Student: The target is a bacterial DUF4186 domain-containing protein: MFTTAQERKNALSKSKFRSRFFLSPEDIEYIKKASWPVIRSHAYDFIAQRVAPKHPENDGRQTPYAGHPVFKAQHATATCCRGCLAKWYGIPKGRMLTRGEVDMVVVAIVEWLEEHVGKNKVLPEKKSENQVPELQATFW

The starting minibinder is: QNELDFFDEEFFDEFKDFKENFEYYKTNPKRKRISERDYQEFKKMFLEMKKLYLEVLEKRKQQ

Predicted starting complex, target first:
């Protein structure tokens, strides 16, 4: 169990799965167009609706792997399901998340996004085709 | 060692879930709910993770 947020963040960077998530150019454009307050609102809604309930409907599969940059952040921060919250955050299954726990989870998500929006991993693609910057927020 | 075991087991569990999800979408009508761009990103990630998974398995055989 991790004793500080920084210790947990360091451990997440060592995860062979969690450390592979990144923001695509389309994700970055979506965030810039939506603004941070809107992105934070989306993260709160996803956590409150999909993860916070005592018995989430798709237990173990609460969060899609794609369709919104918040979903990628959730997998990267291990805030994607109740099992992950128990393992990485010490938040027990079998009860609803407290308001403080929801707030903490949303902070972790937004911090990951902020760090990765400024981090340019975009390949030097020619961009010869005009690609419309669209991000589908789909619930799978 | 304890730290190493934690990360290896975490990776195995997450890769298994990710692989099952990818295999499901590859062969199932629900794949239509994922854009072609997102599907190609999943495929790339799956191939990279599979390579790493085999490397971890080989490391464990040599213990």
């Amino acid at each position: 169990m991790f004793t500080t947020a920084q210790e947990r963040k360091n451990a997440l960077s060592k995860s062979k799965f969690r450390s592979r998530f990144f923001l695509s150019p389309e994700d970055i454009e979506y965030i810039k167009k939506a603004s941070w307050p809107v992105i934070r609102s989306h993260a709160y809604d996803f956590i409150a609706q999909r993860v916070a309930p005592k018995h989430p409907e798709n237990d173990g599969r609460q969060t899609p792997y794609a369709g919104h940059p918040v979903f990628k952040a959730q997998h990267a921060t291990a805030t994607c399901c109740r099992g992950c919250l128990a393992k990485w955050y010490g938040i027990p299954k079998g009860r609803m998340l407290t308001r403080g726990e929801v707030d903490m989870v949303v902070v972790a998500i937004v911090e990951w996004l902020e760090e990765h929006v400024g981090k340019n991993k975009v390949l030097p693609e020619k961009k010869s085709e005009n690609q419309v910057p669209e991000l589908q927020a789909t619930f799978w | 060692q304890n730290e190493l075991d934690f990360f290896d087991e975490e990776f195995f569990d997450e890769f298994k879930d990710f692989k099952e999800n990818f295999e499901y979408y590859k062969t199932n009508p629900k794949r239509k709910r994922i854009s072609e761009r997102d599907y190609q990103e999943f495929k790339k990630m799956f191939l990279e993770m599979k390579k790493l998974y085999l490397e971890v398995l080989e490391k464990r055989k040599q213990q």

Tutor: All structures and binding outcomes here are predicted, not measured.

Student: The first mutant changes F to R at position 18 and F to W at position 42. Both phenylalanines rest against target Y65, with F18 also meeting target F17, and F42 target A66. Is it worse at binding than the start?

Tutor: Yes, it is predicted to be far worse, with no reliable binding pose. Charge or extra bulk may disrupt this aromatic patch.

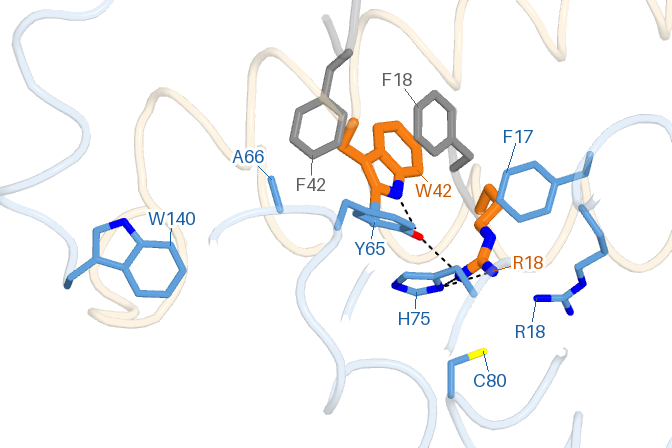
Positions 18 (F to R) and 42 (F to W) near target F17, Y65 and A66, with old side chains gray, new ones orange and target residues blue. Each close-up shows one of several predicted models, with close polar atoms joined by dashes; the text goes by what most predictions agree on, which may be fewer bonds.

Student: Does F to V at position 18, with E to D at position 48, improve recognition? E48 forms a salt bridge with target R20.

Tutor: Yes, predicted recognition improves, making this the best design so far. V18 keeps both phenylalanine contacts, while D48 loses the bridge. Binder N21 reaches target R61, and M45 target Y65, so the smaller valine may allow closer seating.

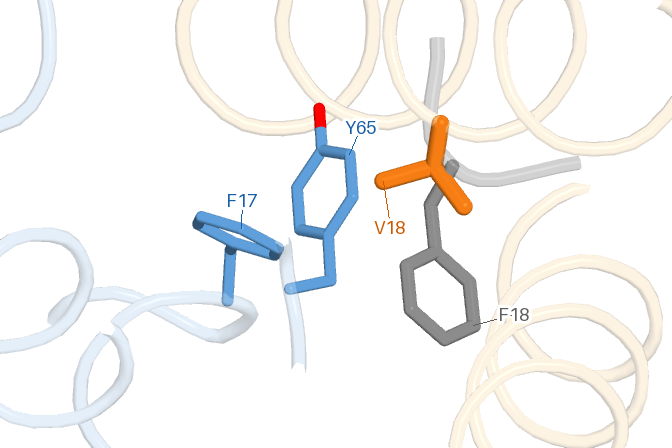
F to V at position 18, beside target F17 and Y65.

Student: Building on that, is it favourable to change D to Y at position 17, Y to W at position 25 and R to P at position 31? D17 grazes target Y65, Y25 meets target W140, and R31 has no lasting partner.

Tutor: Strongly unfavourable in the prediction, which finds no convincing pose. Proline may break the second helix, or the larger rings may crowd the interface.

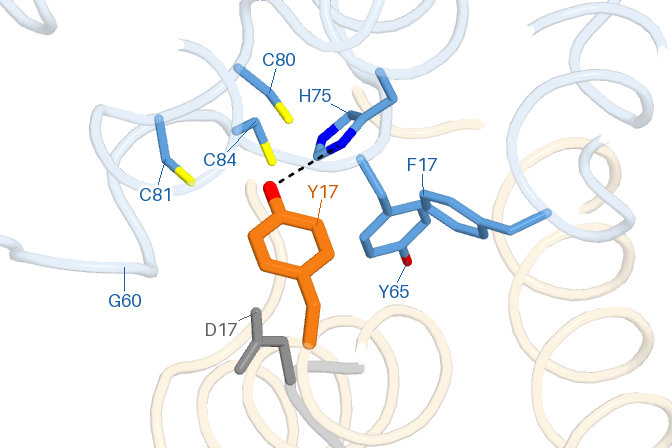
D to Y at position 17, near target G60 and Y65.

Student: Take F to V at position 6, R to Q at position 33 and E to Q at position 41. F6 touches target K87, R33 brushes target T138 and F139, and E41 pairs with target K72 near the like-charged D27. Is this worse than the best design so far?

Tutor: Yes, predicted binding is much worse, and no pose is dependable. Lost packing or charge pairing could contribute.

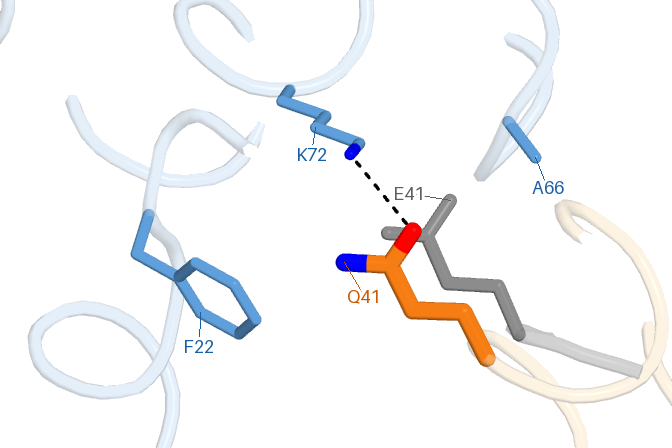
E to Q at position 41, near target A66 and K72.

Student: Does recognition improve with E to L at position 10, R to H at position 33 and E to D at position 41? E10 hydrogen-bonds to target S15, pairs with target R18 and lies against target W88.

Tutor: No, predicted recognition worsens sharply, leaving no credible pose. Leucine cannot make glutamate's polar bonds, a plausible cause.

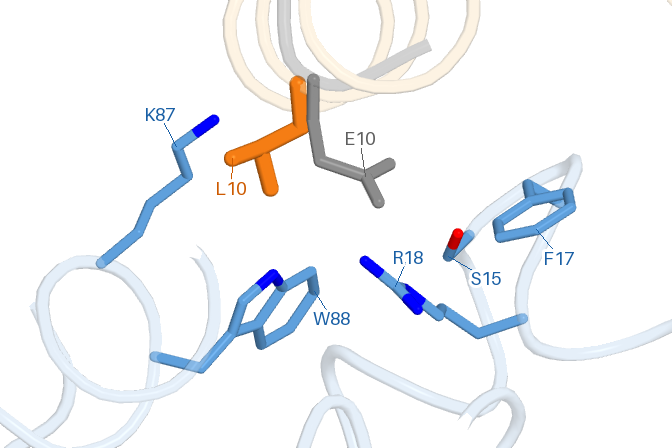
E to L at position 10, near target S15, R18 and W88.

Student: Is E to I at position 10 favourable, alongside I to M at position 34 and L to E at position 52? I34 contacts target W140, and L52 target K16.

Tutor: It is predicted to be very unfavourable. I10 retains only target W88, M34 loses its partner, and binder D8's bridge to target K16 disappears. E52 pairs with target R20, apparently too little compensation.

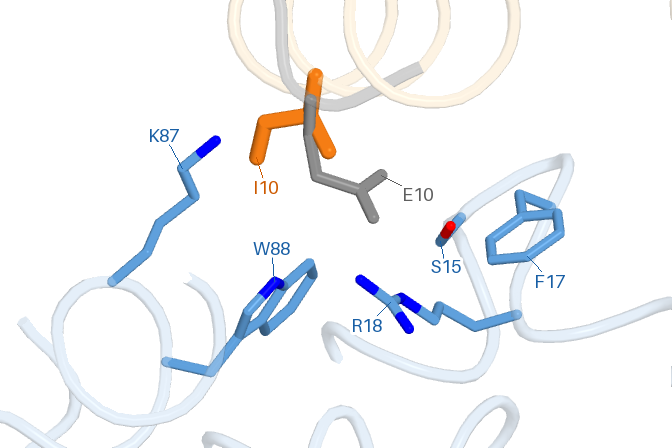
E to I at position 10, near target S15, R18 and W88.

Student: Is V to T at position 18, with Y to W at position 24, worse for binding? V18 touches target F17 and Y65, and Y24 target R61.

Tutor: Yes, far worse by prediction. T18 loses target F17, perhaps because a hydroxyl suits that greasy surface poorly. W24 keeps R61 and reaches target W140, possibly displacing binder I34 and F42, which both lose it.

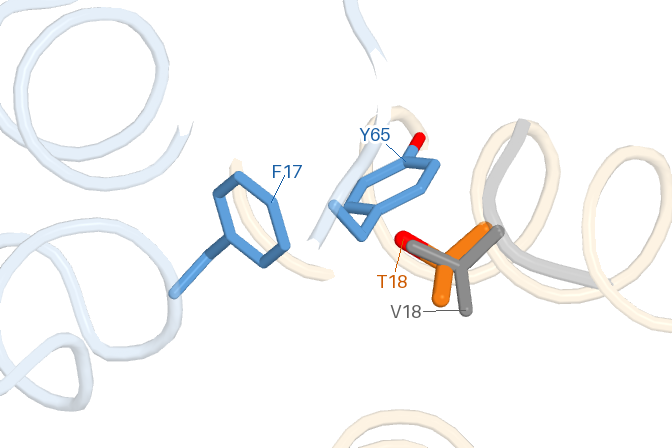
V to T at position 18, beside target F17 and Y65.

Student: Does recognition improve with F to Y at position 7, D to M at position 17 and E to K at position 41? F7 lies along target A11, K14 and S15, D17 skims target Y65, and E41 pairs with target K72.

Tutor: Yes, computed recognition improves, and this becomes the best design so far. Y7 keeps its packing and hydrogen-bonds to the backbone of target A11, while M17 makes only glancing contact. K41 and binder R37 both pair with target E26. The hydrogen bond and better-matched charge may each help.

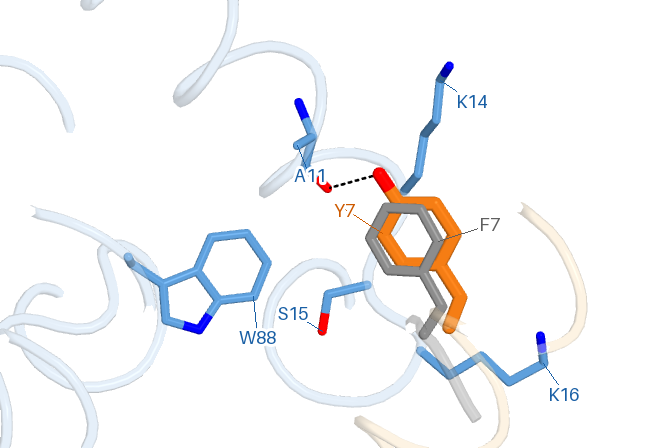
F to Y at position 7, beside target A11, K14 and S15.

Student: From there, is E to Y at position 10, with V to G at position 56, favourable? E10 still holds target S15, R18 and W88, and V56 touches target K16.

Tutor: Heavily unfavourable, the prediction says, with no settled pose. Tyrosine lacks the charge to pair with target R18, and glycine may loosen the helix.

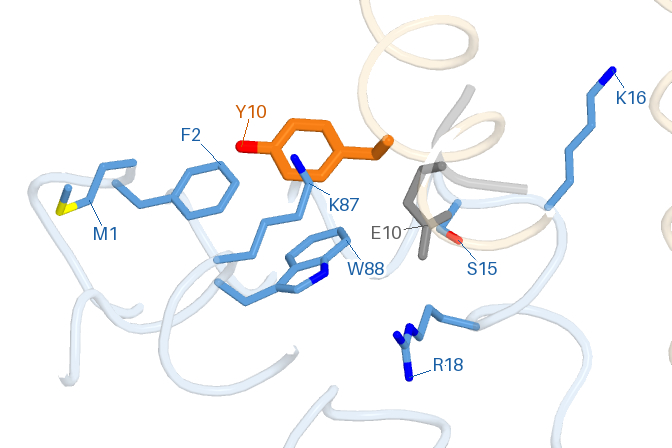
E to Y at position 10, near target S15, R18 and W88.

Student: Consider Y to I at position 25, D to P at position 38 and K to V at position 41. Y25 meets target R61 and W140, D38 target A66, and K41 target E26. Is binding worse?

Tutor: Yes, it is expected to be much worse. I25 trades target R61 for F139, P38 only brushes target Q136, and V41 touches target A66 but cannot pair with E26. That lost bridge and a proline within the third helix are likely liabilities.

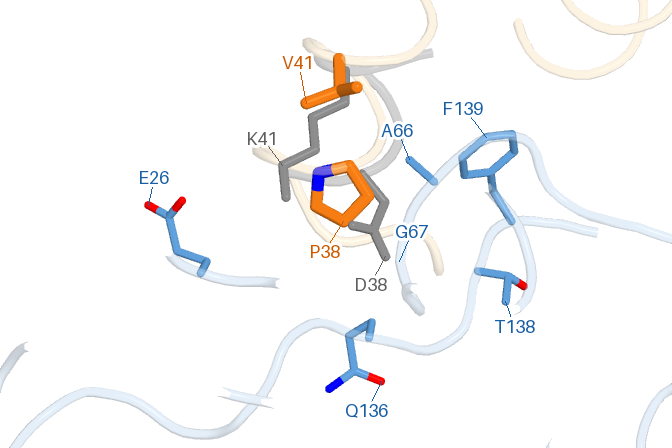
D to P at position 38 and K to V at position 41, near target E26, A66 and Q136.

Student: Does recognition improve with Y to F at position 24, R to Q at position 37 and F to W at position 42? Y24 contacts target R61, R37 target E26, and F42 target Y65 and W140.

Tutor: No, modelled recognition falls steeply. F24 keeps its contact, but neither Q37 nor binder K41 pairs with target E26, and both W42 and binder I34 lose target W140. Those losses probably matter.

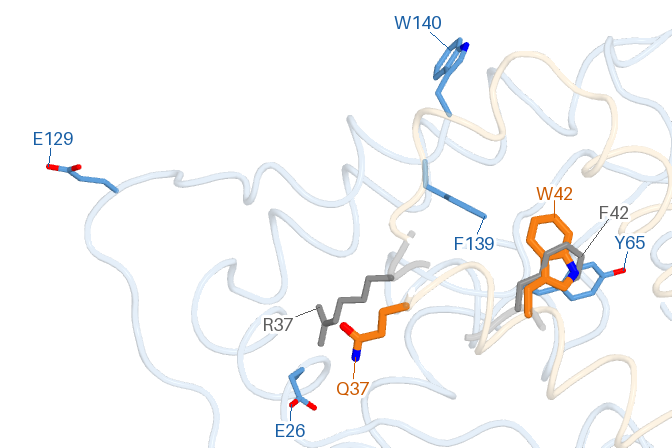
F to W at position 42 and R to Q at position 37, near target E26, Y65 and W140.

Student: Is it favourable to change D to S at position 38, K to E at position 41 and L to E at position 52? D38 touches target A66, K41 pairs with target E26, and L52 now only grazes target K16 and R20.

Tutor: Unfavourable, by prediction. S38 keeps target A66, and E52 pairs with target R20. E41 regains target K72 but sits near target D27, where repulsion may hurt. The binder also shifts, pulling its F11 off target F17.

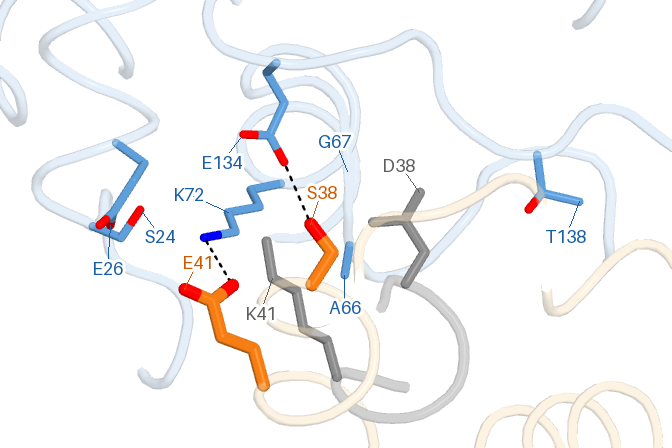
K to E at position 41 and D to S at position 38, near target E26, A66 and K72.

Student: Is E to V at position 3, with E to L at position 14, worse for binding? E3 pairs with target K14, while E14 rests on target F17 and pairs with target R18.

Tutor: Yes, predicted binding is far worse, without a trustworthy pose. Removing these acids probably leaves the target's positive charges unmatched.

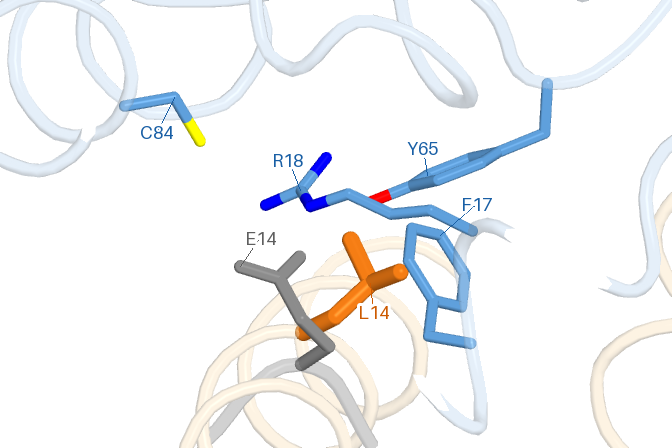
E to L at position 14, overlaid on the earlier design's pose near target F17 and R18.

Student: Does recognition improve with E to D at position 14, R to E at position 33 and V to L at position 56? E14 holds target F17 and R18, R33 skims target T138, and V56 meets target K16.

Tutor: No, predicted recognition is much poorer. D14 keeps both partners, but E33 and L56 have none. The binder moves, and its E3 and F6 lose their contacts. Perhaps the shorter acid pulls the helix out of place, though it is not tested alone.

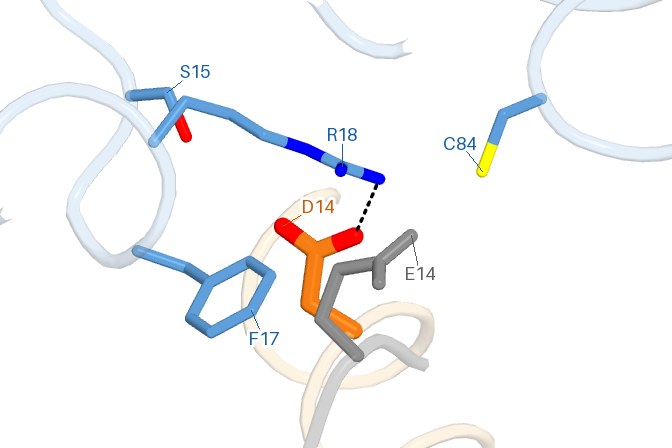
E to D at position 14, beside target F17 and R18.

Student: Is I to M at position 34, with R to K at position 37, favourable? I34 sits against target W140, and R37 pairs with target E26.

Tutor: The prediction is unfavourable. K37 preserves the bridge, but M34 loses target W140, as do binder Y25 and F42, despite new packing on target F139 elsewhere. Branched isoleucine may support that cluster better.

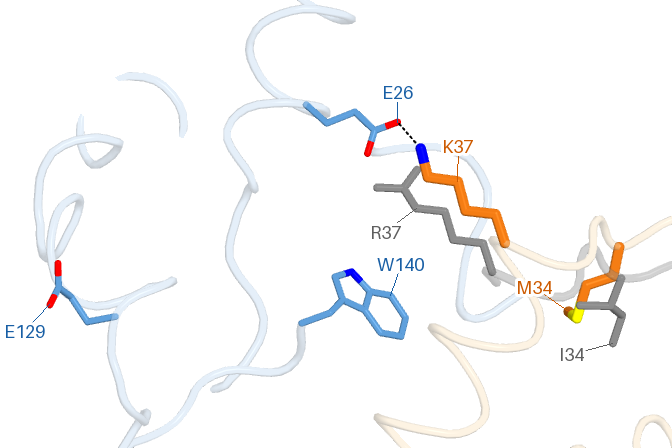
R to K at position 37 and I to M at position 34, near target E26 and W140.

Student: Take L to E at position 4, E to D at position 9 and M to L at position 49. Only M49 has a steady partner, target F17. Is binding worse?

Tutor: No, it is predicted to be better, giving the best design so far. L49 keeps target F17 and binder M45 joins it, while E4 brushes target K16 and D9 stays free. Binder F6 loses target K87 and W88. Snugger packing around F17 may help, but the contacts do not clearly explain the gain.

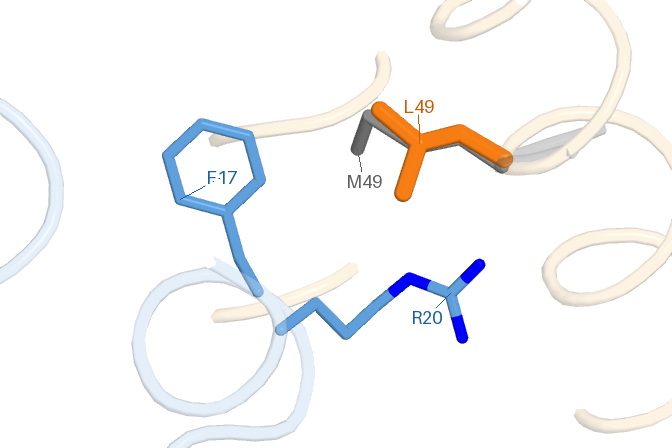
M to L at position 49, near target F17 and R20.

Student: On that design, does recognition improve with E to R at position 10, K to R at position 30 and K to R at position 41? E10 holds target S15, R18 and W88, K30 grazes target N58, and K41 pairs with target E26.

Tutor: No, computed recognition drops drastically, and no reliable pose emerges. Arginine at 10 would probably repel target R18. Every mutant replacing E10 fares far worse, although each carries other mutations.

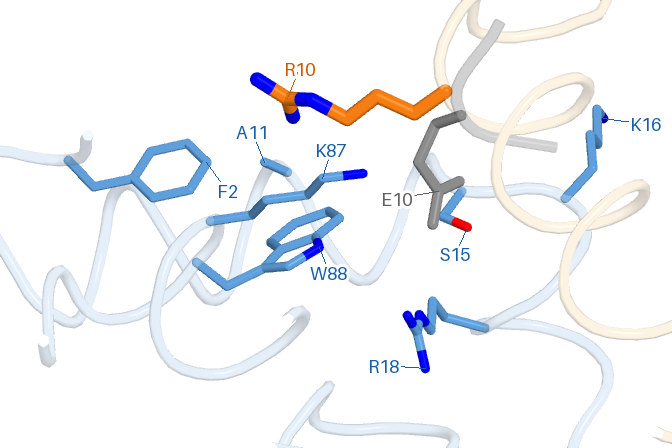
E to R at position 10, near target S15, R18 and W88.

Student: Which design is best overall?

Tutor: The one carrying E4, Y7, D9, M17, V18, K41, D48 and L49. It is predicted to bind far better than the start, with a confidently modelled interface: QNEEDFYDDEFFDEFKMVKENFEYYKTNPKRKRISERDYQKFKKMFLDLKKLYLEVLEKRKQQ

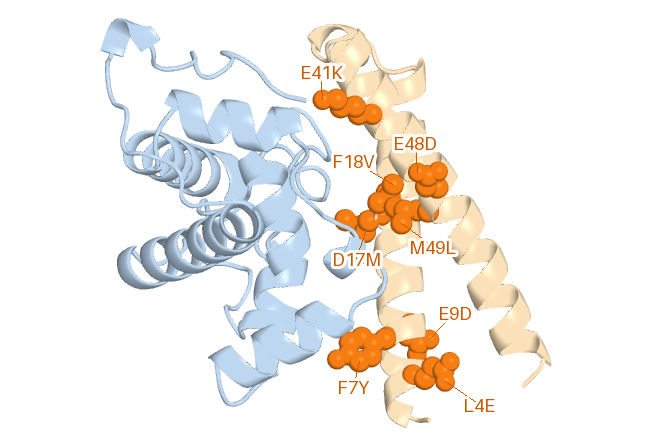
The final complex, with the target pale blue, the binder pale orange and side chains differing from the start as orange spheres.

Student: What does this target want from a binder?

Tutor: The mutations come in groups, so individual roles are inferred. The predictions favor acids along the first helix: E3 for target K14, D8 for target K16, and especially E10 and E14 for target R18. Nearby, binder Y7 offers packing and a backbone hydrogen bond.

They also favor nonpolar F11, V18, F42, M45 and L49 around target F17 and Y65, with binder Y25, I34 and F42 gathered on target W140. Positive side chains at 37 and 41 suit target E26.

They disfavor replacing E10, shortening or neutralizing E14, polar residues at 18, methionine at 34, tryptophan at 24, 25 or 42, and proline within the helices.